An antibody Fv against a Dothideomycetes BHLH domain-containing protein

This site on a BHLH domain-containing protein from Dothideomycetes poses a problem of mixed chemistry. Its helices interleave charged and amide side chains with hydrophobic ones, while an adjoining loop offers proline, tyrosine and exposed backbone. An antibody must cover the nonpolar patches without stranding the polar groups between them.

Target sequence: MSPSPSDPPAERPRLTEAQKKENHIRSEQKRREAIREGFDRLANIVPGMYGQGRSEAVVLEATIKYMRNKILERQQIIAEAQAKGINTTGWELPKETVEACEAQLKRVQEEQLQQQQQQQQQQNSK

Starting Fv: VH: QVQLKESGPGLVAPSQSLSITCTVSGLILAFSKLNWVRQPPGKGLEWLGMIEPDGSTDYNSTLKSRLSISKDNSKSQIFLKMNSLQTIDDARYYCVRTRVTDNALDYWGQGTLVTVSA VL: QAVVTQESALTTSPGETVTLTCRSSTGAVADGHFANWVQEKPDHLFTGLIGATSIRVPGVPARFSGSLIGDKAALTITGAQTEDEAIYFCALWYINHIVFGGGTKLTVL

Predicted structure:
């Protein structure tokens, strides 16, 4: 008389409701600590952000700008080297990374132009 | 070869506006972080503001109400506008590149002299 | 409101080592200020030397080095040359703003 292979084990230890709640609280505290440590590390690397780790939105926005600017600077270096006839094989970032960066810049530029046109229409309607 | 060239009016009447253009060659302006800096005669350097590749700007807080920085990537030009000029604004005005890798102010234009005449 | 302070003038001789300093009114200069050094020669010829405290701009001679010494940023010229006679500005970043020092006139005799 053996249970079928699909039957769950009848006598597995189960966590109490208090143990489940305690494990959840500990897991959430570890998650929050990891996130805070991540922002502290970013703030220590990103120019102008040191000591700002508690301002998460500010650090994140600065990090995004910094990453885009680093990608663009590399593209500039590659273009300058190619104009001088230097072999740039192996210098390239993944194509998807560059395309995502350029798409983000295009969106920011379009948003600024749209805001400019809306402000001009408001002034003209007065 | 990287070249930054400022072009401005030379003389400006008091209370009028200043407009200066910096023409950029040898760099892709759309990828570049640029600053405006001035040097009054016989004095040190004063940072006015910067413009990022994404078009966002930051300004010297004491001058912010009078300054506007913009660019046109298709013409490879950045622009400085300053309102309500007085004789204290006499200076040579420079455009300057910030390198993202190390924040170096590495490339400087020759500057354009602006005199506010009474 | 930050004030950046440099020596007004220094004199050295060819082959000597000279150190210029850069102090912040807000406290110790740290790597987060990304200390810059810029050289001005006649007539209004500006050249960037150092960014991020110690990183030399490509093409700048190896005799120029940047560091933090105590609470200050420092530019050290090891084996000064007569062509190093110039005015040297430091610049410190305060988050996204830049403040220049008053400049140090270096004379090489």

The structures here are models, and every effect on binding is computed from them rather than measured. The prefixes H: and L: mark the antibody's heavy and light chains, each numbered sequentially, and target residues have no prefix. Each mutant is made from, and compared with, the best design so far, called the parent.

Mutant 1. The binder is changed by H:G26A/H:D54N. In the parent, H:G26 of CDR-H1 grazes Q76 and E80, and H:D54 of CDR-H2 forms a salt bridge with R68. What follows for predicted binding is impairment, and the parent stays. The mutant cannot be placed reliably on the target. Asparagine has aspartate's shape without its charge, so a lost ion pair is a plausible cause, though the alanine may contribute.

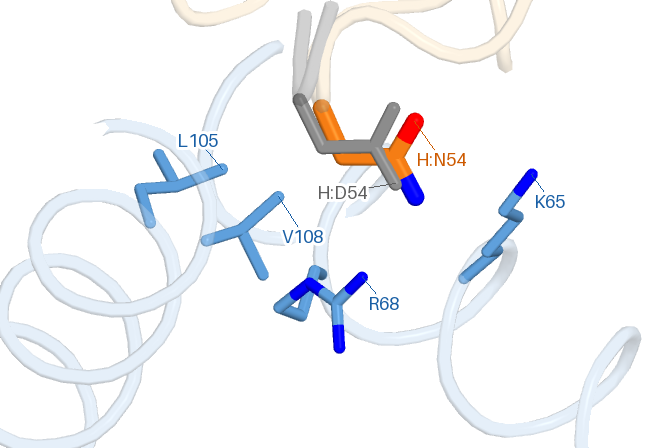
H:D54N, overlaid on the parent's pose near K65 and R68, with the old side chain gray, the new one orange and target residues blue. The close-ups each come from a single predicted structure, whose polar contacts are dashed; only those that persist from model to model count as bonds in the text.

Mutant 2. In H:K33I/L:I95R, the CDR-H1 lysine has no lasting target contact, and the CDR-L3 isoleucine only brushes G48. This variant is predicted to bind better and becomes the parent. H:I33 lightly touches N69, while L:R95 skims G48, M49, Q52 and V58. Arginine's reach may suit the loop, and removing a lysine may ease repulsion from the basic residues around N69, but these effects cannot be separated.

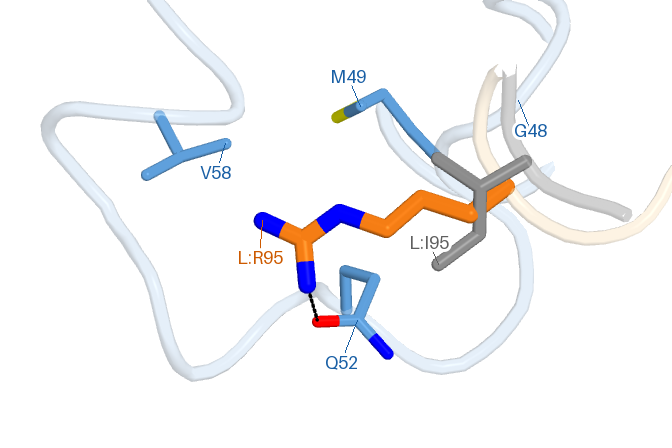
L:I95R beside G48, M49, Q52 and V58.

Mutant 3. H:S56F replaces a CDR-H2 serine that hydrogen-bonds to K65. Following this swap, predicted binding is reduced, and the parent is retained. The ring only grazes K65 and Q112, and H:E52 loses its hydrogen bond to N69. In these surroundings, phenylalanine seems to gain too little packing to repay the lost polar contacts.

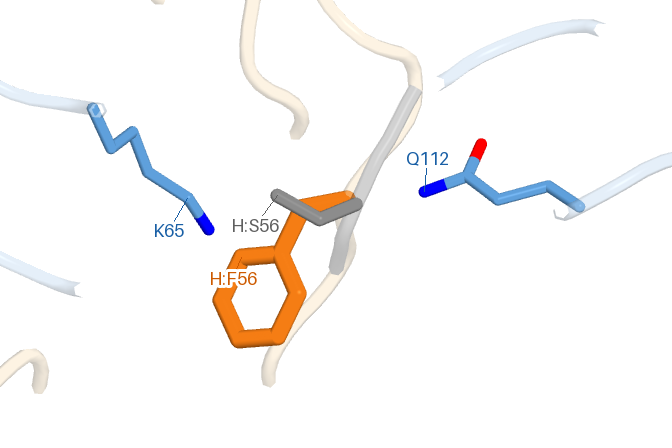
H:S56F with K65 and Q112.

Mutant 4. Next comes H:G55I/H:S56F/L:F34H/L:H97N. In CDR-H2, H:G55 brushes Q112 and H:S56 bonds to K65. L:F34 of CDR-L1 rests on P47, while L:H97 of CDR-L3 has no steady partner. The set renders the binder more potent in the model, and all four swaps are carried forward. H:I55 packs against Q109, Q112 and L113. L:H34 lies against I45 and P47 and hydrogen-bonds to the I45 backbone, which phenylalanine's ring cannot do. Nearby, L:W93 gains packing on P47 and L:R95 on Q52. H:F56 still makes only glancing contact and L:N97 nothing steady, so the isoleucine and histidine are the likelier contributors, although neither is tested alone.

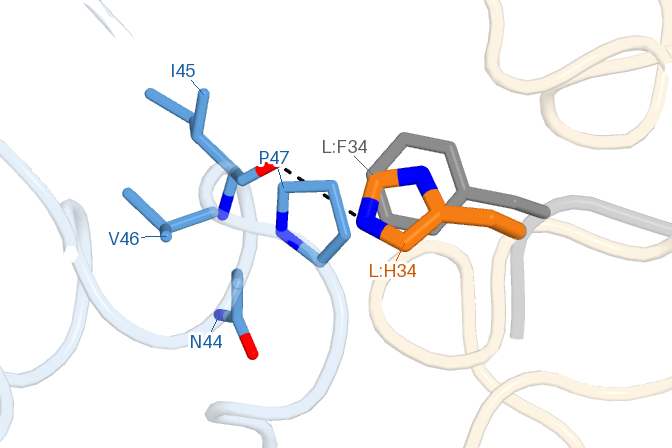
L:F34H against N44, I45, V46 and P47.

Mutant 5. H:E52Q/H:D54L/L:H33I/L:R95L alters both chains. H:E52 pairs with K65 and hydrogen-bonds to N69, and H:D54 bridges K65 and R68 while touching V108. L:H33 of CDR-L1 leans on Y50, and L:R95 hydrogen-bonds to Q52. For this binder, the combination greatly hinders predicted binding and is dropped. No dependable pose emerges. Neutralizing both acids probably leaves K65 and R68 without partners, and leucine's side chain cannot hydrogen-bond to Q52.

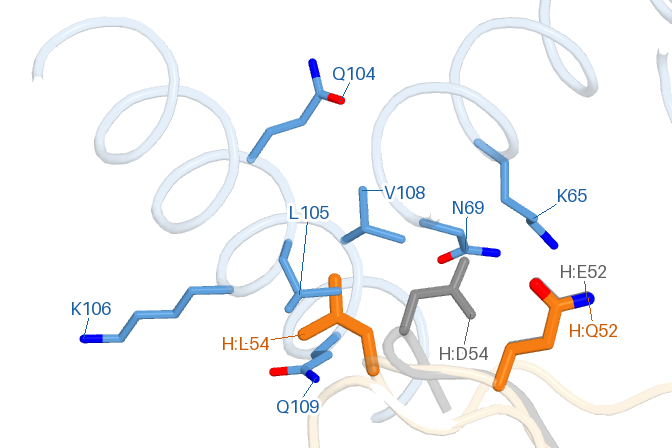
H:D54L/H:E52Q, overlaid on the parent's pose near K65, N69 and V108.

Mutant 6. H:N103S shortens a CDR-H3 residue that packs against P47. The computed verdict is improved binding, and this mutant becomes the parent. Serine scarcely reaches P47, L:R95 gains packing on V58, and L:H34 loses its packing on I45. A smaller residue may let the loops settle differently, but the contacts do not clearly explain the gain.

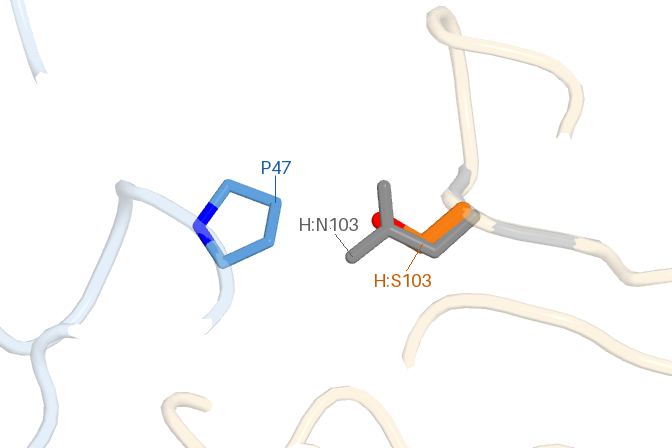
H:N103S beside P47.

Mutant 7. The binder is changed by H:I28L/H:D54Q. H:I28 of CDR-H1 holds Q76 through packing and a backbone hydrogen bond, and H:D54 bridges K65 and R68. The predicted result is impairment, so the parent stays. Leucine keeps the backbone bond but not the packing. Glutamine rests on L105 and forms neither salt bridge, while H:F56 gains contact with K65 and V108. The added packing apparently cannot offset the losses, which may matter at either position.

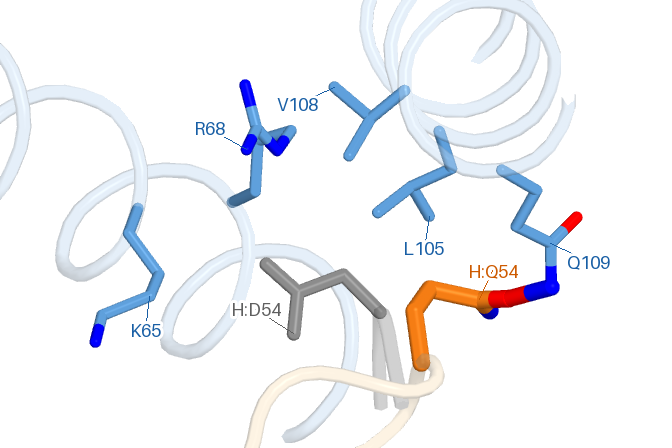
H:D54Q among K65, R68, L105 and V108.

Mutant 8. In L:G32Y/L:Y94F, the CDR-L1 glycine makes a backbone hydrogen bond to N44, and the CDR-L3 tyrosine grazes G48. This variant is expected to bind worse and is set aside. L:Y32 packs on Y50 instead of bonding to N44, and L:F94 brushes Y50. L:A30 loses its packing on Y50, L:R95 its backbone bond to G48, and H:E52 its packing on K65. The new ring at L:32 may crowd out a closer fit between the loops.

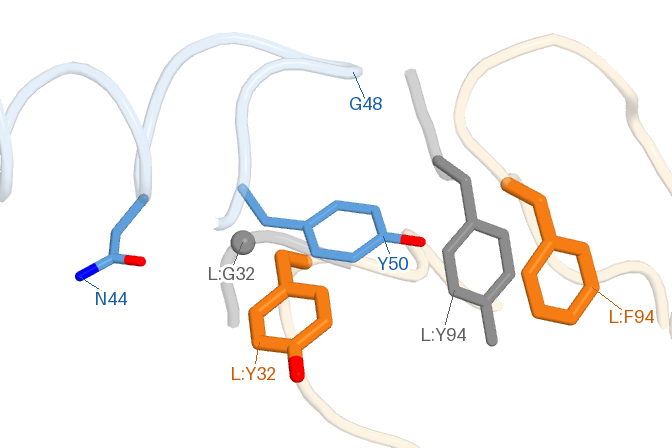
L:G32Y/L:Y94F near N44, G48 and Y50.

Mutant 9. H:D54Y alone replaces the aspartate that pairs with K65 and R68 and touches V108. Following it, modelled binding is reduced, and the parent stands. Tyrosine hydrogen-bonds to R68 and packs against R68, L105 and V108, with further contacts gained by H:F56 and L:G32. However, both salt bridges vanish, as do the H:P53 backbone bond to Q109 and the H:I55 contact with L113. This single swap suggests that a compact negative charge is worth more here than a broad neutral surface.

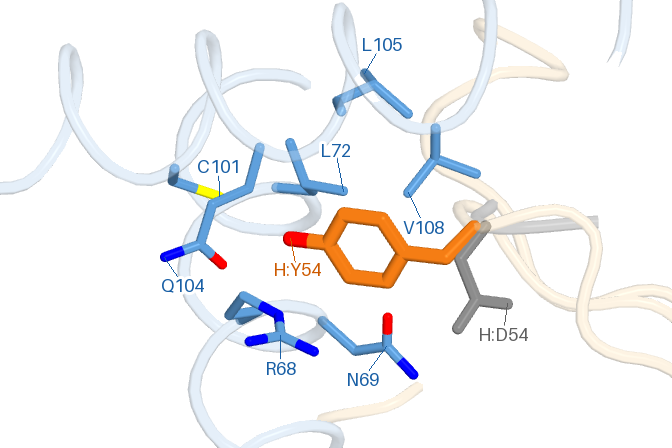
H:D54Y with R68, L105 and V108.

Mutant 10. H:F31H/L:G32F exchanges a CDR-H1 ring lying across L72, Q75 and Q76, and the glycine bonded to N44. The pair renders the binder less potent in the model and is not kept. Histidine retains L72 and Q75 but loses Q76, which H:G26 and H:L27 now engage. L:F32 gives up N44 for Y50, while L:A30 and L:H33 lose their packing on that tyrosine. The echo of mutant 8 suggests that a ring at L:32 displaces its neighbors, though the more polar histidine may also cost something.

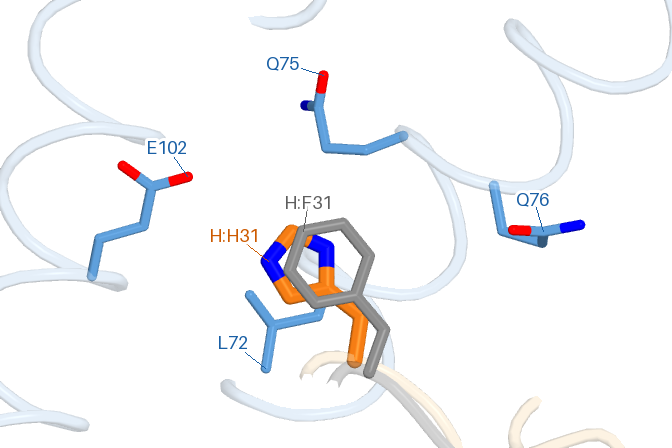
H:F31H against L72, Q75 and Q76.

Mutant 11. In H:I33P/H:D54G/H:F56V/L:G32L, the outgoing residues respectively graze N69, bridge K65 and R68, pack on Q112, and bond to N44. These swaps severely hinder predicted binding, and the parent remains. The model finds no trustworthy pose. Removing the acid and adding bulk at L:32 are both suspect, and proline may distort CDR-H1.

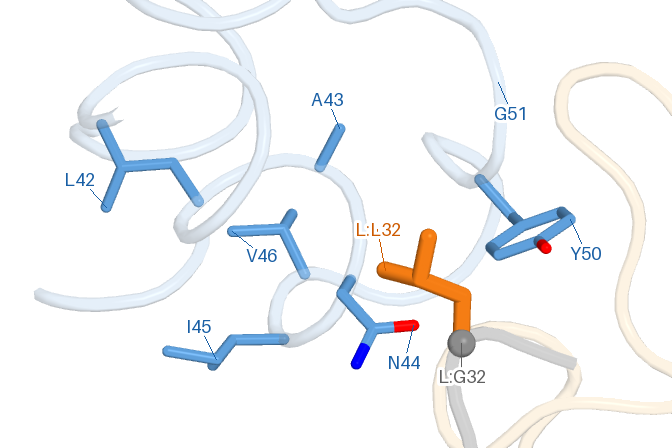
L:G32L, overlaid on the parent's pose near N44 and Y50.

Mutant 12. H:I33T/H:I55V/H:V100K/L:D31S involves two light contacts, H:I33 with N69 and L:D31 with N44, and two firmer ones. H:I55 packs on Q112 and L113, while H:V100 of CDR-H3 nestles among Y66, N69, K70 and E73, bonding to E73 through its backbone. The computed verdict is greatly reduced binding, and the mutant is discarded. Its placement is uncertain, but a long, charged lysine plausibly fits badly in the valine's niche beside K70.

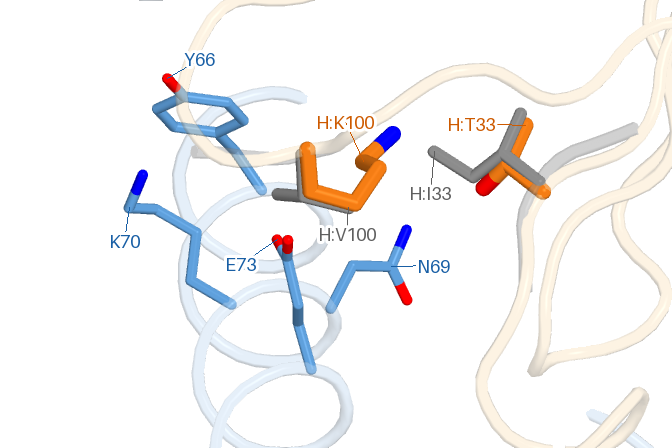
H:V100K/H:I33T near Y66, N69, K70 and E73.

Mutant 13. The binder is changed by H:L27N/H:E52G/L:D31N/L:H34T. H:L27 skims Q76 and E80, and L:D31 skims N44. H:E52 engages K65 and N69, while L:H34 bonds to the I45 backbone and rests on P47. A large impairment is predicted, leaving the parent in place. No reliable pose is available to interpret, although losing the glutamate and histidine would be expected to loosen both the helix and loop contacts.

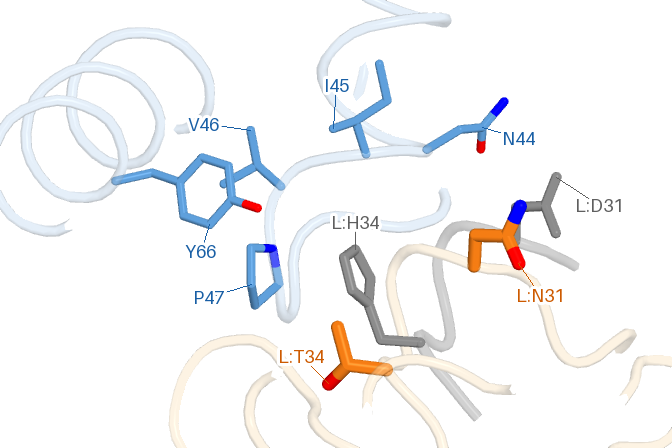
L:H34T/L:D31N beside N44, I45 and P47.

Mutant 14. L:A30Q lengthens a CDR-L1 residue that packs on Y50. This variant is predicted to bind about the same, so the parent is kept. Glutamine also packs on Y50 and adds no hydrogen bond to the target, suggesting that its extra length is tolerated but unused.

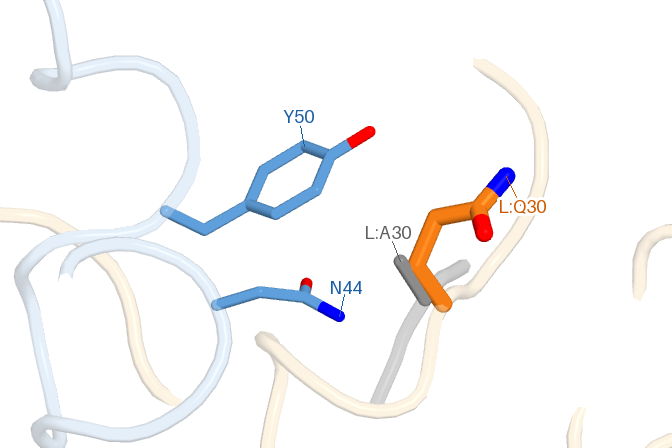
L:A30Q with N44 and Y50.

Mutant 15. H:I33K/H:I55G/L:H34F/L:R95S restores three starting residues and shortens the arginine. In the parent, H:I33 grazes N69, H:I55 covers Q112 and L113, L:H34 holds I45 and P47, and L:R95 engages G48, Q52 and V58. Following these swaps, predicted binding is sharply reduced, and the parent stays. The lysine finds no steady partner, and the glycine merely brushes Q112. Phenylalanine packs on I45, V46 and P47 without the hydrogen bond. Serine keeps Q52 but loses G48 and V58, and H:E52 loses its salt bridge to K65. The decline probably reflects several of these losses together.

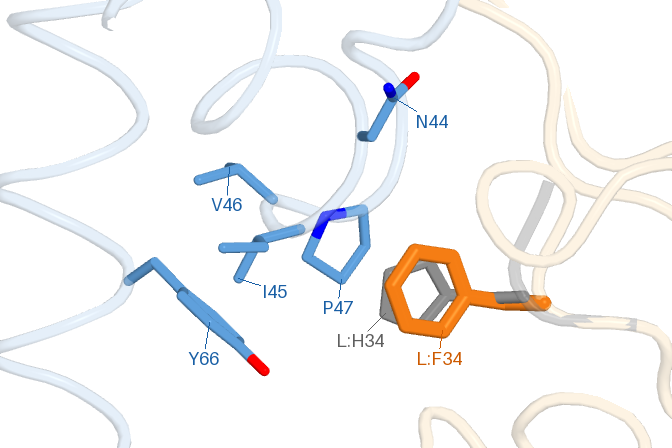
L:H34F against I45, V46 and P47.

The best design overall is mutant 6, which carries H:K33I/H:G55I/H:S56F/H:N103S/L:F34H/L:I95R/L:H97N. Its interface is modelled with confidence, and its predicted binding is far better than that of the starting Fv.

Final Fv: VH: QVQLKESGPGLVAPSQSLSITCTVSGLILAFSILNWVRQPPGKGLEWLGMIEPDIFTDYNSTLKSRLSISKDNSKSQIFLKMNSLQTIDDARYYCVRTRVTDSALDYWGQGTLVTVSA VL: QAVVTQESALTTSPGETVTLTCRSSTGAVADGHHANWVQEKPDHLFTGLIGATSIRVPGVPARFSGSLIGDKAALTITGAQTEDEAIYFCALWYRNNIVFGGGTKLTVL

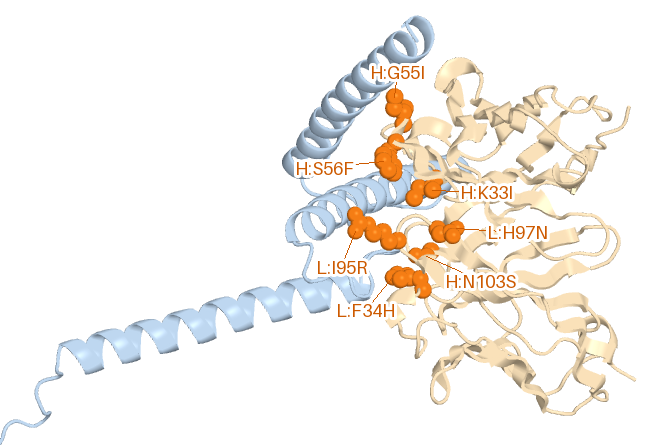
The final complex, with the target pale blue, the binder pale orange and side chains that differ from the start as orange spheres.

On the target's helices, the predictions favor acids at H:52 and H:54 facing K65 and R68, with the clearest evidence for H:D54. Hydrophobic residues surround them: H:F31 on L72, Q75 and Q76, H:I28 on Q76, H:I55 on Q112 and L113, and a compact H:V100 beside Y66 and K70. H:P53 on N69 and L72 and H:T101 on E73 also carry the interface but are never varied.

Around the target's loop, the predictions favor hydrogen bonding backed by packing: glycine at L:32 for N44, histidine at L:34 for I45 and P47, and arginine at L:95 for G48, Q52 and V58. Serine is preferred to asparagine at H:103, and L:30 accepts alanine or glutamine. They disfavor neutralizing the CDR-H2 acids, adding bulk at L:32, placing lysine at H:33 or H:100, and introducing H:F56 on its own. Most of these preferences come from combined swaps, so they are less certain for any one position.